# Side-chain swaps in a minibinder against Major exported protein

The target is Major exported protein, from Pseudomonadota.

Target sequence: MAIYMNFNKLATKGNVTAQGYEDWIEVDSFNFGVGRGITMEAGATSNREASRPSLSEVTFTKRIDAASGGLFKASVTGDEGVPVEIHVVQTGANSVEKYAVYKLENVLISSYSIGASAGGAPQESISLSFAKIEADLNHADKSNKNPKNMRVGYDLTTATPL

Starting binder sequence: SQAEARRQRTLARSRLNIAHNQRMVAKGRRQVRESRGDSKRRARAKVLLRLYQGVLRINQLNYRELS

However plausible they look, the structures and binding effects described here are all computed predictions, not measurements.

Step 1. Q: Binder Arg9 grazes target Gly119, while Leu51, on the binder's second helix, rests against target Phe32, Ile133 and Val152. Is Arg9Ser+Leu51Gln predicted to be beneficial, detrimental or neutral? A: Detrimental, so the starting design remains the parent sequence. The variant has no reliable bound pose. A polar amide probably suits that hydrophobic patch poorly, though Arg9Ser may share the blame.

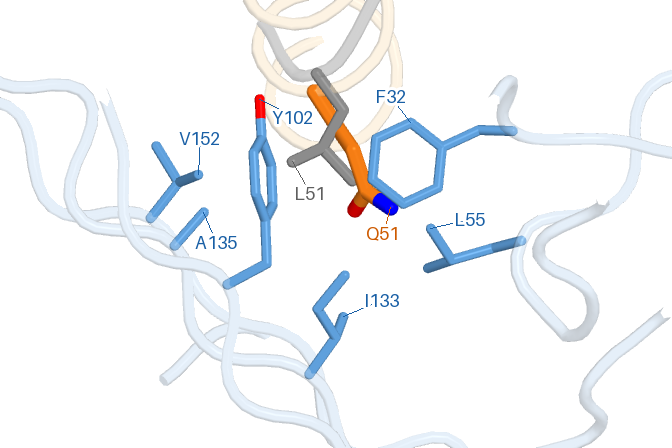
Leu51Gln overlaid on the parent's pose near target Phe32, Ile133 and Val152, with the old side chain gray, the new one orange and target residues blue. Here and below, any dashes link polar atoms that lie close in one sampled model; the text follows the consensus of the predictions, so the two can differ.

Step 2. Q: Asn17, on the binder's first helix, brushes target Ser29 and Asn31, and Leu51 occupies its hydrophobic patch. Does Asn17Glu+Leu51Tyr impair binding? A: Yes, predicted binding is impaired, and the parent sequence stays. The binder again cannot be placed with confidence. Tyrosine may be too bulky or polar for leucine's spot, but the new charge at position 17 could also matter.

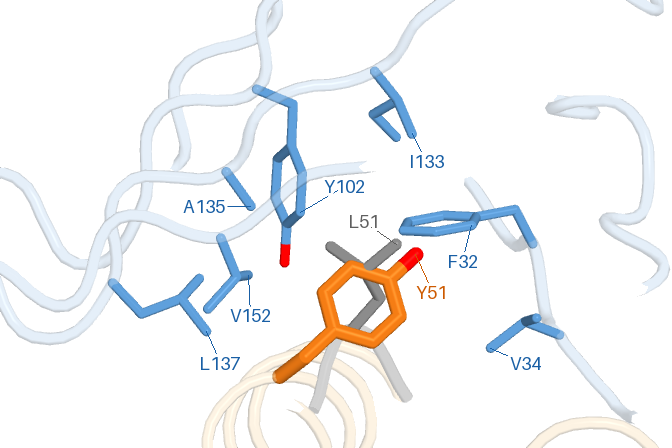
Leu51Tyr among target Phe32, Tyr102, Ile133 and Val152.

Step 3. Q: Binder Leu16 and Leu48, one on each helix, make no lasting target contact. Does Leu16Ile+Leu48Ala give better affinity than the parent sequence has? A: No, poorer predicted affinity, and both swaps are dropped. No dependable pose emerges, and the parent's contacts do not explain the loss.

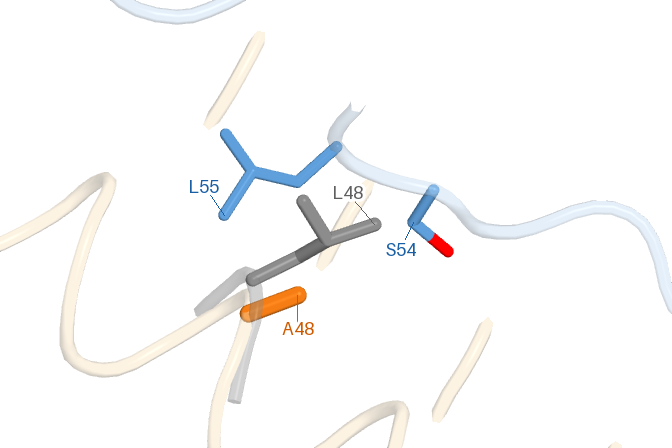
Leu48Ala beside target Ser54 and Leu55.

Step 4. Q: Leu61, late in the binder's second helix, leans on target Tyr99. At a best estimate, does Leu61Ile strengthen, weaken or preserve binding? A: Preserves it, by this prediction, and the parent sequence keeps leucine. Ile61 touches target Met1 instead. Binder Arg50 gains a hydrogen bond to the backbone of target Asn149, while binder Glu65 loses one to target Gln90, which looks like an even trade.

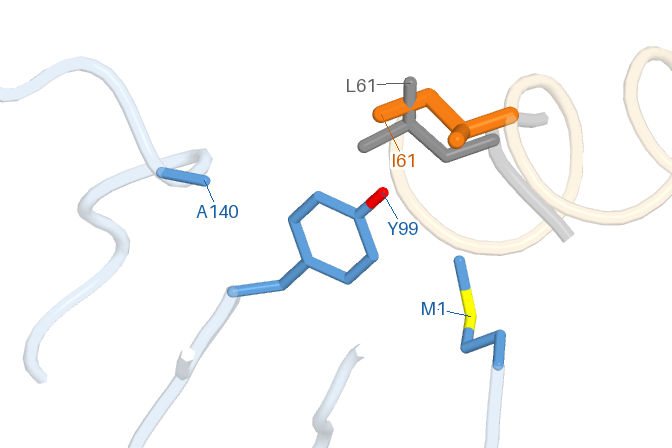
Leu61Ile with target Met1, Tyr99 and Ala140.

Step 5. Q: Arg23, on the binder's first helix, has no regular partner on the target. Would Arg23Lys disrupt binding? A: No, modelled binding looks undisturbed, and the parent sequence is unchanged. Lysine finds no partner either. Exchanging one positive side chain for another away from the contact surface presumably changes little.

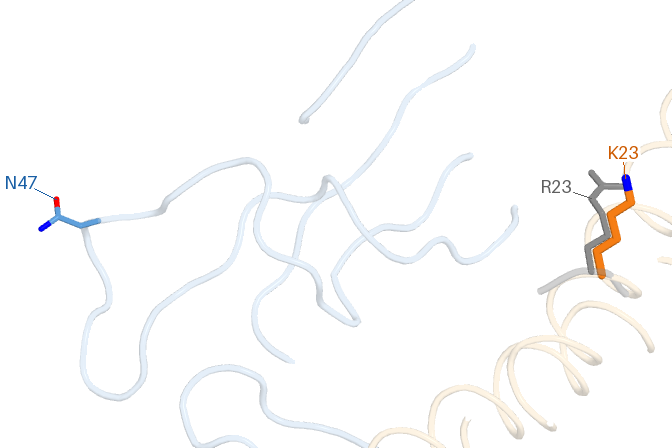
Arg23Lys with target Asn47.

Step 6. Q: Arg57, on the binder's second helix, also lacks a stable target contact. Is Arg57Phe expected to enhance or reduce affinity? A: It is expected to enhance it, and the swap enters the parent sequence. Phe57 lies against target His139, and binder Ile58 picks up target Phe30, although binder Glu65 loses its hydrogen bond to target Gln90. The aromatic ring probably extends the helix's packing surface in a way that flexible, charged arginine does not.

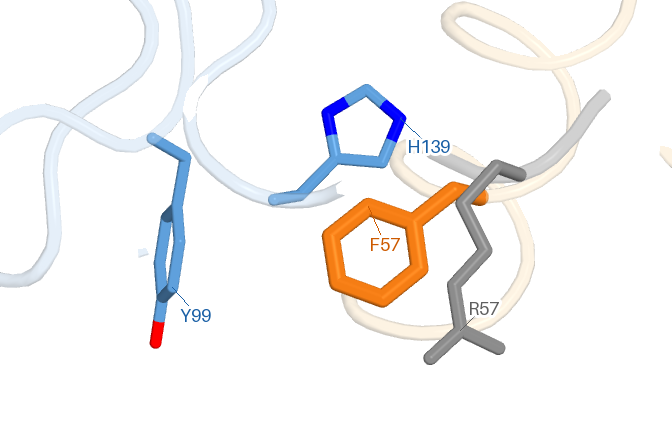
Arg57Phe beside target Tyr99 and His139.

Step 7. Q: Neither Lys27 nor Gly28, on the binder's first helix, consistently touches the target. Which label fits Lys27Gln+Gly28Phe: beneficial, detrimental or neutral? A: Beneficial, in the prediction, and both swaps are carried forward. Neither new residue makes a steady contact, but others shift. Binder Asn17 meets target Asn31, and binder Arg44 and Val47 reach target Pro161, while binder Leu51 and Ile58 let go of target Phe32 and Met1, respectively. Replacing glycine may steady the helix, though neither swap is tested alone.

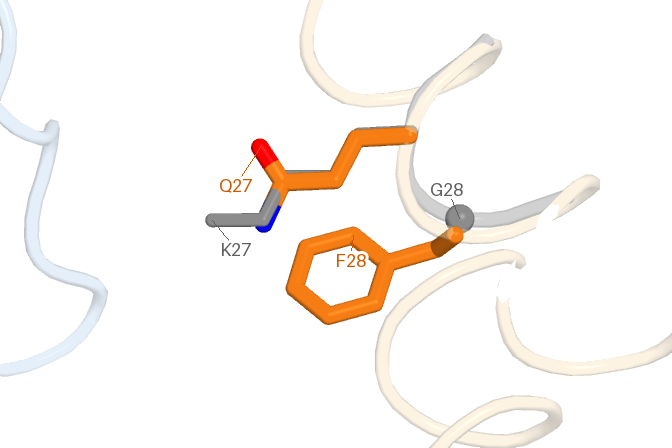
Lys27Gln+Gly28Phe, with the old binder overlaid on the new pose and no target residue near enough to draw.

Step 8. Q: Tyr52, on the binder's second helix, sits against target Phe32 and Leu55. Does Tyr52Ala impair binding? A: Yes, computed binding suffers, so the parent sequence keeps tyrosine. Ala52 holds no contact, and binder Asn17 and Leu51 lose target Asn31 and Ile133, respectively. Binder Phe28 reaches target Leu55 and binder His20 hydrogen-bonds to the backbone of target Phe32, but binder Arg41 nears the like-charged target Arg52. Alanine is probably too small to support the local packing.

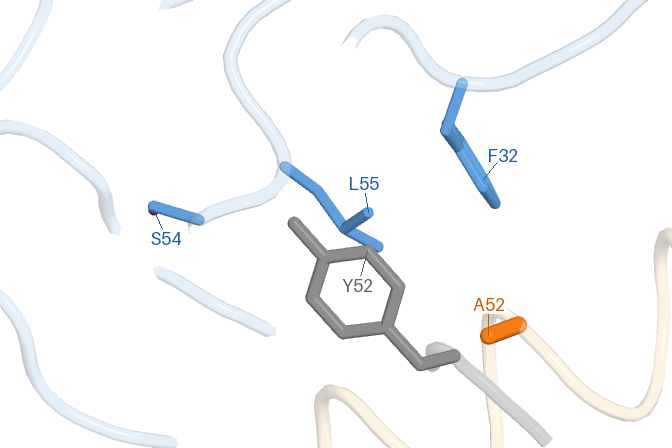
Tyr52Ala with target Phe32, Ser54 and Leu55.

Step 9. Q: Binder Asn17 now rests on target Asn31, and Val47, on the second helix, contacts target Tyr154 and Pro161. Does Asn17Leu+Val47Lys improve on the parent sequence's affinity? A: No, predicted affinity is far poorer, and the pair is discarded. There is no trustworthy pose to inspect. A charged lysine on a largely nonpolar surface is a plausible cause, as is losing the polar match with target Asn31.

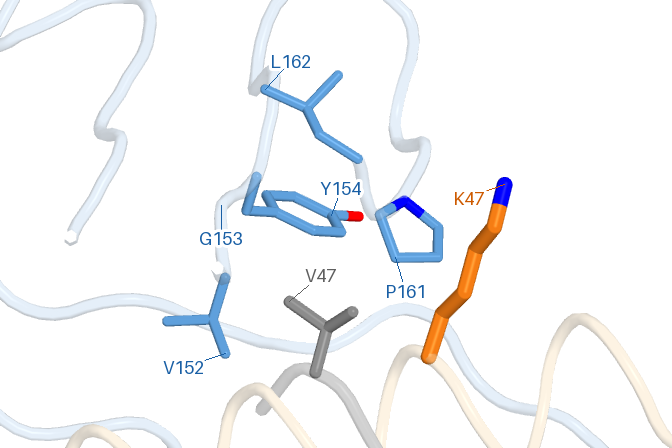
Val47Lys near target Val152, Tyr154 and Pro161.

Step 10. Q: In the current parent sequence, Phe57 only skims target His139. What is the best estimate for Phe57Arg: stronger, weaker or preserved binding? A: Weaker, by this computed estimate, so phenylalanine stays. The restored arginine again finds no steady partner. This reversal agrees with step 6 and suggests that the ring is useful even when its contact looks light.

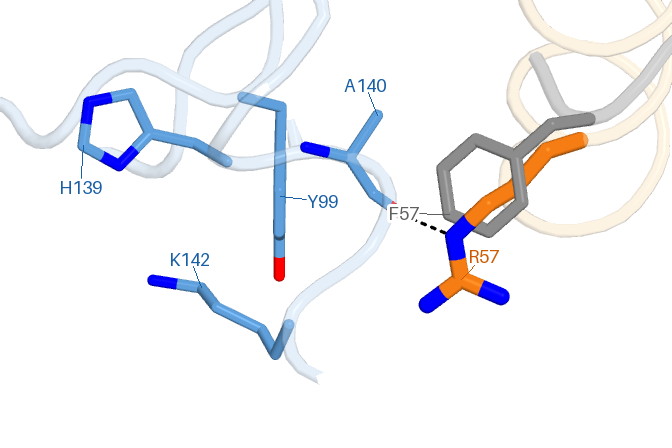
Phe57Arg near target Tyr99, His139 and Lys142.

Step 11. Q: On the binder's second helix, Gln53 has no persistent contact, while Ile58 nestles among target Phe30, Val88 and Tyr102. Would Gln53Arg+Ile58Ser disrupt binding? A: Yes, predicted binding is severely disrupted, and neither swap is kept. Arg53 engages nothing steadily, and Ser58 retains only target Val88. Binder Leu51 also loses target Ile133, and binder Glu65 loses its hydrogen bond to the backbone of target Met1. Small, polar serine likely underfills a hydrophobic pocket, though its effect is not isolated.

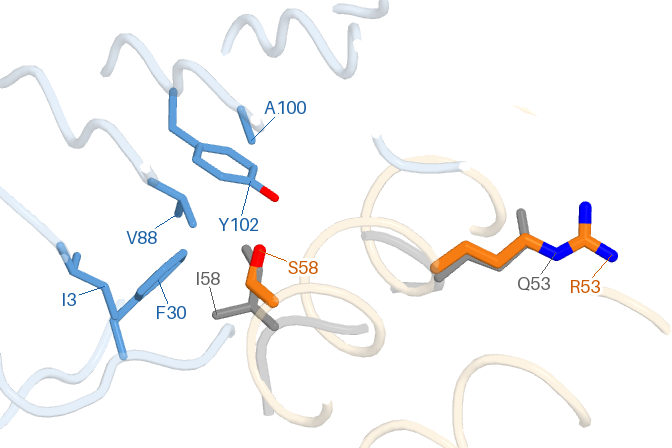
Gln53Arg+Ile58Ser with target Phe30, Val88 and Tyr102.

Step 12. Q: Arg13, on the binder's first helix, hydrogen-bonds to target Gln123, and binder Tyr52 lies against target Phe32 and Leu55. Is Arg13Gln+Tyr52Val expected to be affinity-enhancing or affinity-reducing? A: Expected to be strongly enhancing, and both swaps join the parent sequence. Gln13 only brushes target Ser29 and Thr61, and Val52 lightly touches target Phe32 and Leu55. Elsewhere, binder Arg6 gains salt bridges to target Glu26 and Asp28, while binder Arg44 leaves target Pro161. The pair may let the first helix settle against that acidic patch, with valine keeping some nonpolar bulk that alanine lacks. Neither swap can be credited alone.

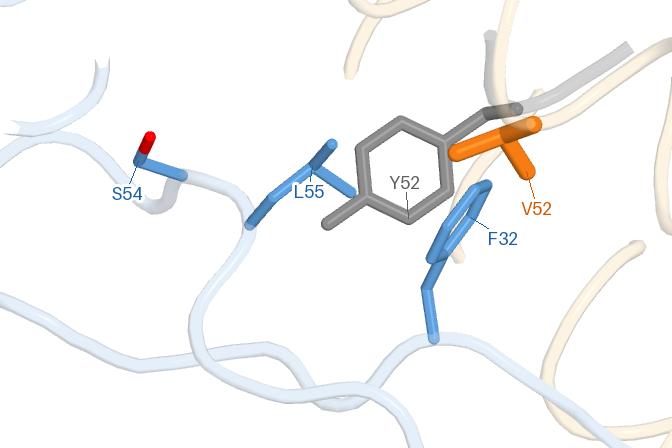
Tyr52Val beside target Phe32, Ser54 and Leu55.

Step 13. Q: Val55, midway along the binder's second helix, presses on target Phe30 and Phe32. Is Val55Glu best labelled beneficial, detrimental or neutral? A: Highly detrimental, the prediction says, so valine stays. Glu55 contacts target Asn31 and Phe32 and hydrogen-bonds to the latter's backbone, but target Phe30 is lost, as are binder Arg6's salt bridges. The new bond probably cannot repay the cost of burying a carboxylate beside aromatic rings.

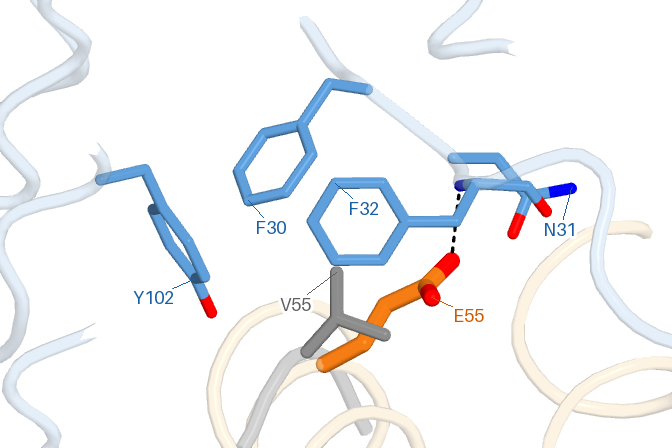
Val55Glu among target Phe30, Asn31, Phe32 and Tyr102.

Step 14. Q: Binder Phe28 now touches target Ser54, and binder Ile58 is surrounded by target Met1, Phe30, Val88 and Tyr102. Does Phe28Tyr+Ile58Arg impair binding? A: Yes, modelled binding is greatly impaired, and the parent sequence stands. The variant settles into no convincing pose. Putting a long, charged arginine in a hydrophobic pocket seems a likelier cause than adding a hydroxyl at position 28. That would fit step 11, although both tests include another swap.

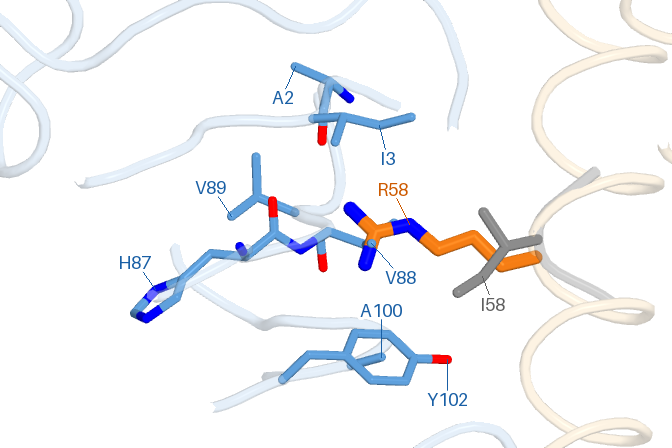
Ile58Arg overlaid on the parent's pose near target Val88, Ala100 and Tyr102.

Step 15. Q: Early in the binder's first helix, Ala5 grazes target Ala121. Its neighbor Arg6 forms salt bridges with target Glu26 and Asp28 while lying against the like-charged target Arg63. Does Ala5Val+Arg6Lys give better affinity than the parent sequence? A: No, much poorer computed affinity, and the swaps are set aside. Neither new residue holds a contact. Binder Arg9 loses target Ala121 and Gln123, and binder Asn17 loses target Asn31, though binder Leu51 and Asn59 gain target Phe32 and Asn31, respectively. Lysine keeps the charge but may not span the acidic pair as arginine's broad guanidinium group does. Val5 could contribute too.

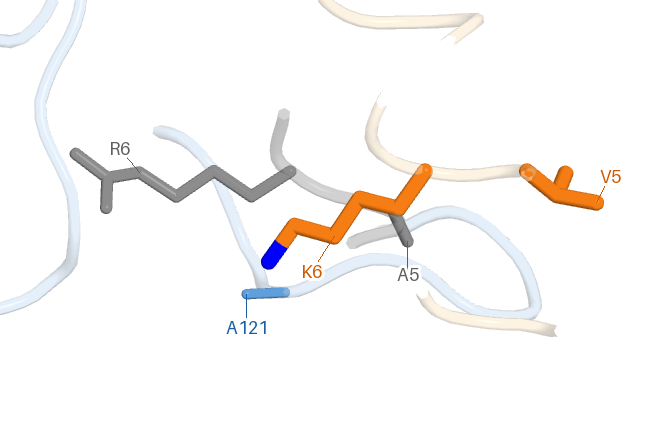
Ala5Val+Arg6Lys near target Ala121, with the old binder overlaid on the new pose.

Step 16. Q: Binder Val47 rests on target Tyr154 and Pro161, and binder Leu51 on target Leu55, Ile133 and Val152. Is Val47Ser+Leu51Phe estimated to strengthen, weaken or preserve binding? A: It is predicted to weaken it sharply, so the parent sequence is retained. Ser47 keeps only target Pro161, while Phe51 meets target Phe32, Tyr102, Ile133 and Ala135. Binder Phe28 gains target Val34, but binder Arg6, Arg9 and Gln27 lose contacts with target Asp28, Ala121 and Pro53, respectively. The larger ring may nudge the binder out of position, serine may cover its patch poorly, or both.

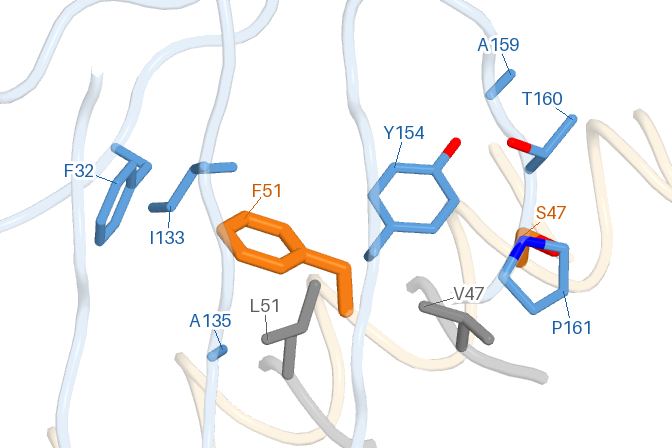
Val47Ser+Leu51Phe with target Phe32, Ile133, Tyr154 and Pro161.

The best design overall comes from step 12 and is predicted to bind far better than the start. It carries Arg13Gln+Lys27Gln+Gly28Phe+Tyr52Val+Arg57Phe.

Final binder sequence: SQAEARRQRTLAQSRLNIAHNQRMVAQFRRQVRESRGDSKRRARAKVLLRLVQGVLFINQLNYRELS

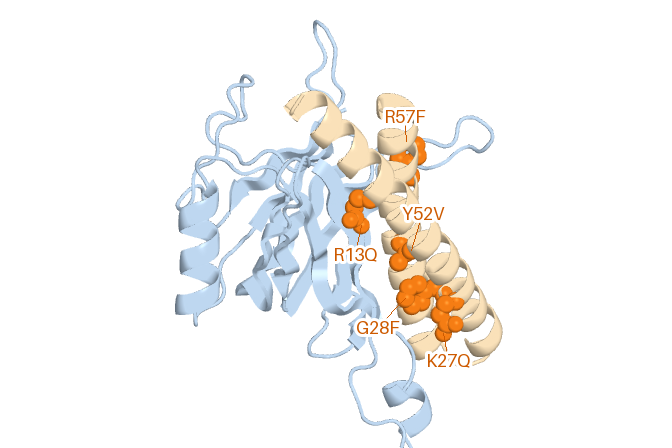
The whole final complex, with the target pale blue, the binder pale orange and side chains that differ from the start as orange spheres.

Against this target, the predictions favor a hydrophobic stripe on the binder's second helix, laid across the target's strands. Binder Val47 covers target Tyr154 and Pro161, and Leu48 lies against target Leu55 and Tyr154 in the final complex. Binder Leu51 meets target Leu55, Ile133 and Val152, Val55 meets target Phe30 and Phe32, and Ile58 fills the pocket around target Val88 and Tyr102. Medium-sized aliphatic side chains appear to suit all of these. At the stripe's edge, position 57 does better with phenylalanine than arginine, beside target Tyr99 and His139.

On the first helix, the favored contacts are more polar: binder Arg6 pairs with target Glu26 and Asp28, Arg9 hydrogen-bonds to the target backbone at Ala121 and Pro122, and binder Asn17 and Asn21 flank target Asn31. The binder's Gln13 with Val52, and Gln27 with Phe28, are supported only as pairs.

The predictions argue most directly against glutamate at binder position 55 and alanine at 52. Paired swaps also suggest avoiding polar or charged residues at 47, 51 and 58, aromatic rings at 51, and lysine as a stand-in for Arg6.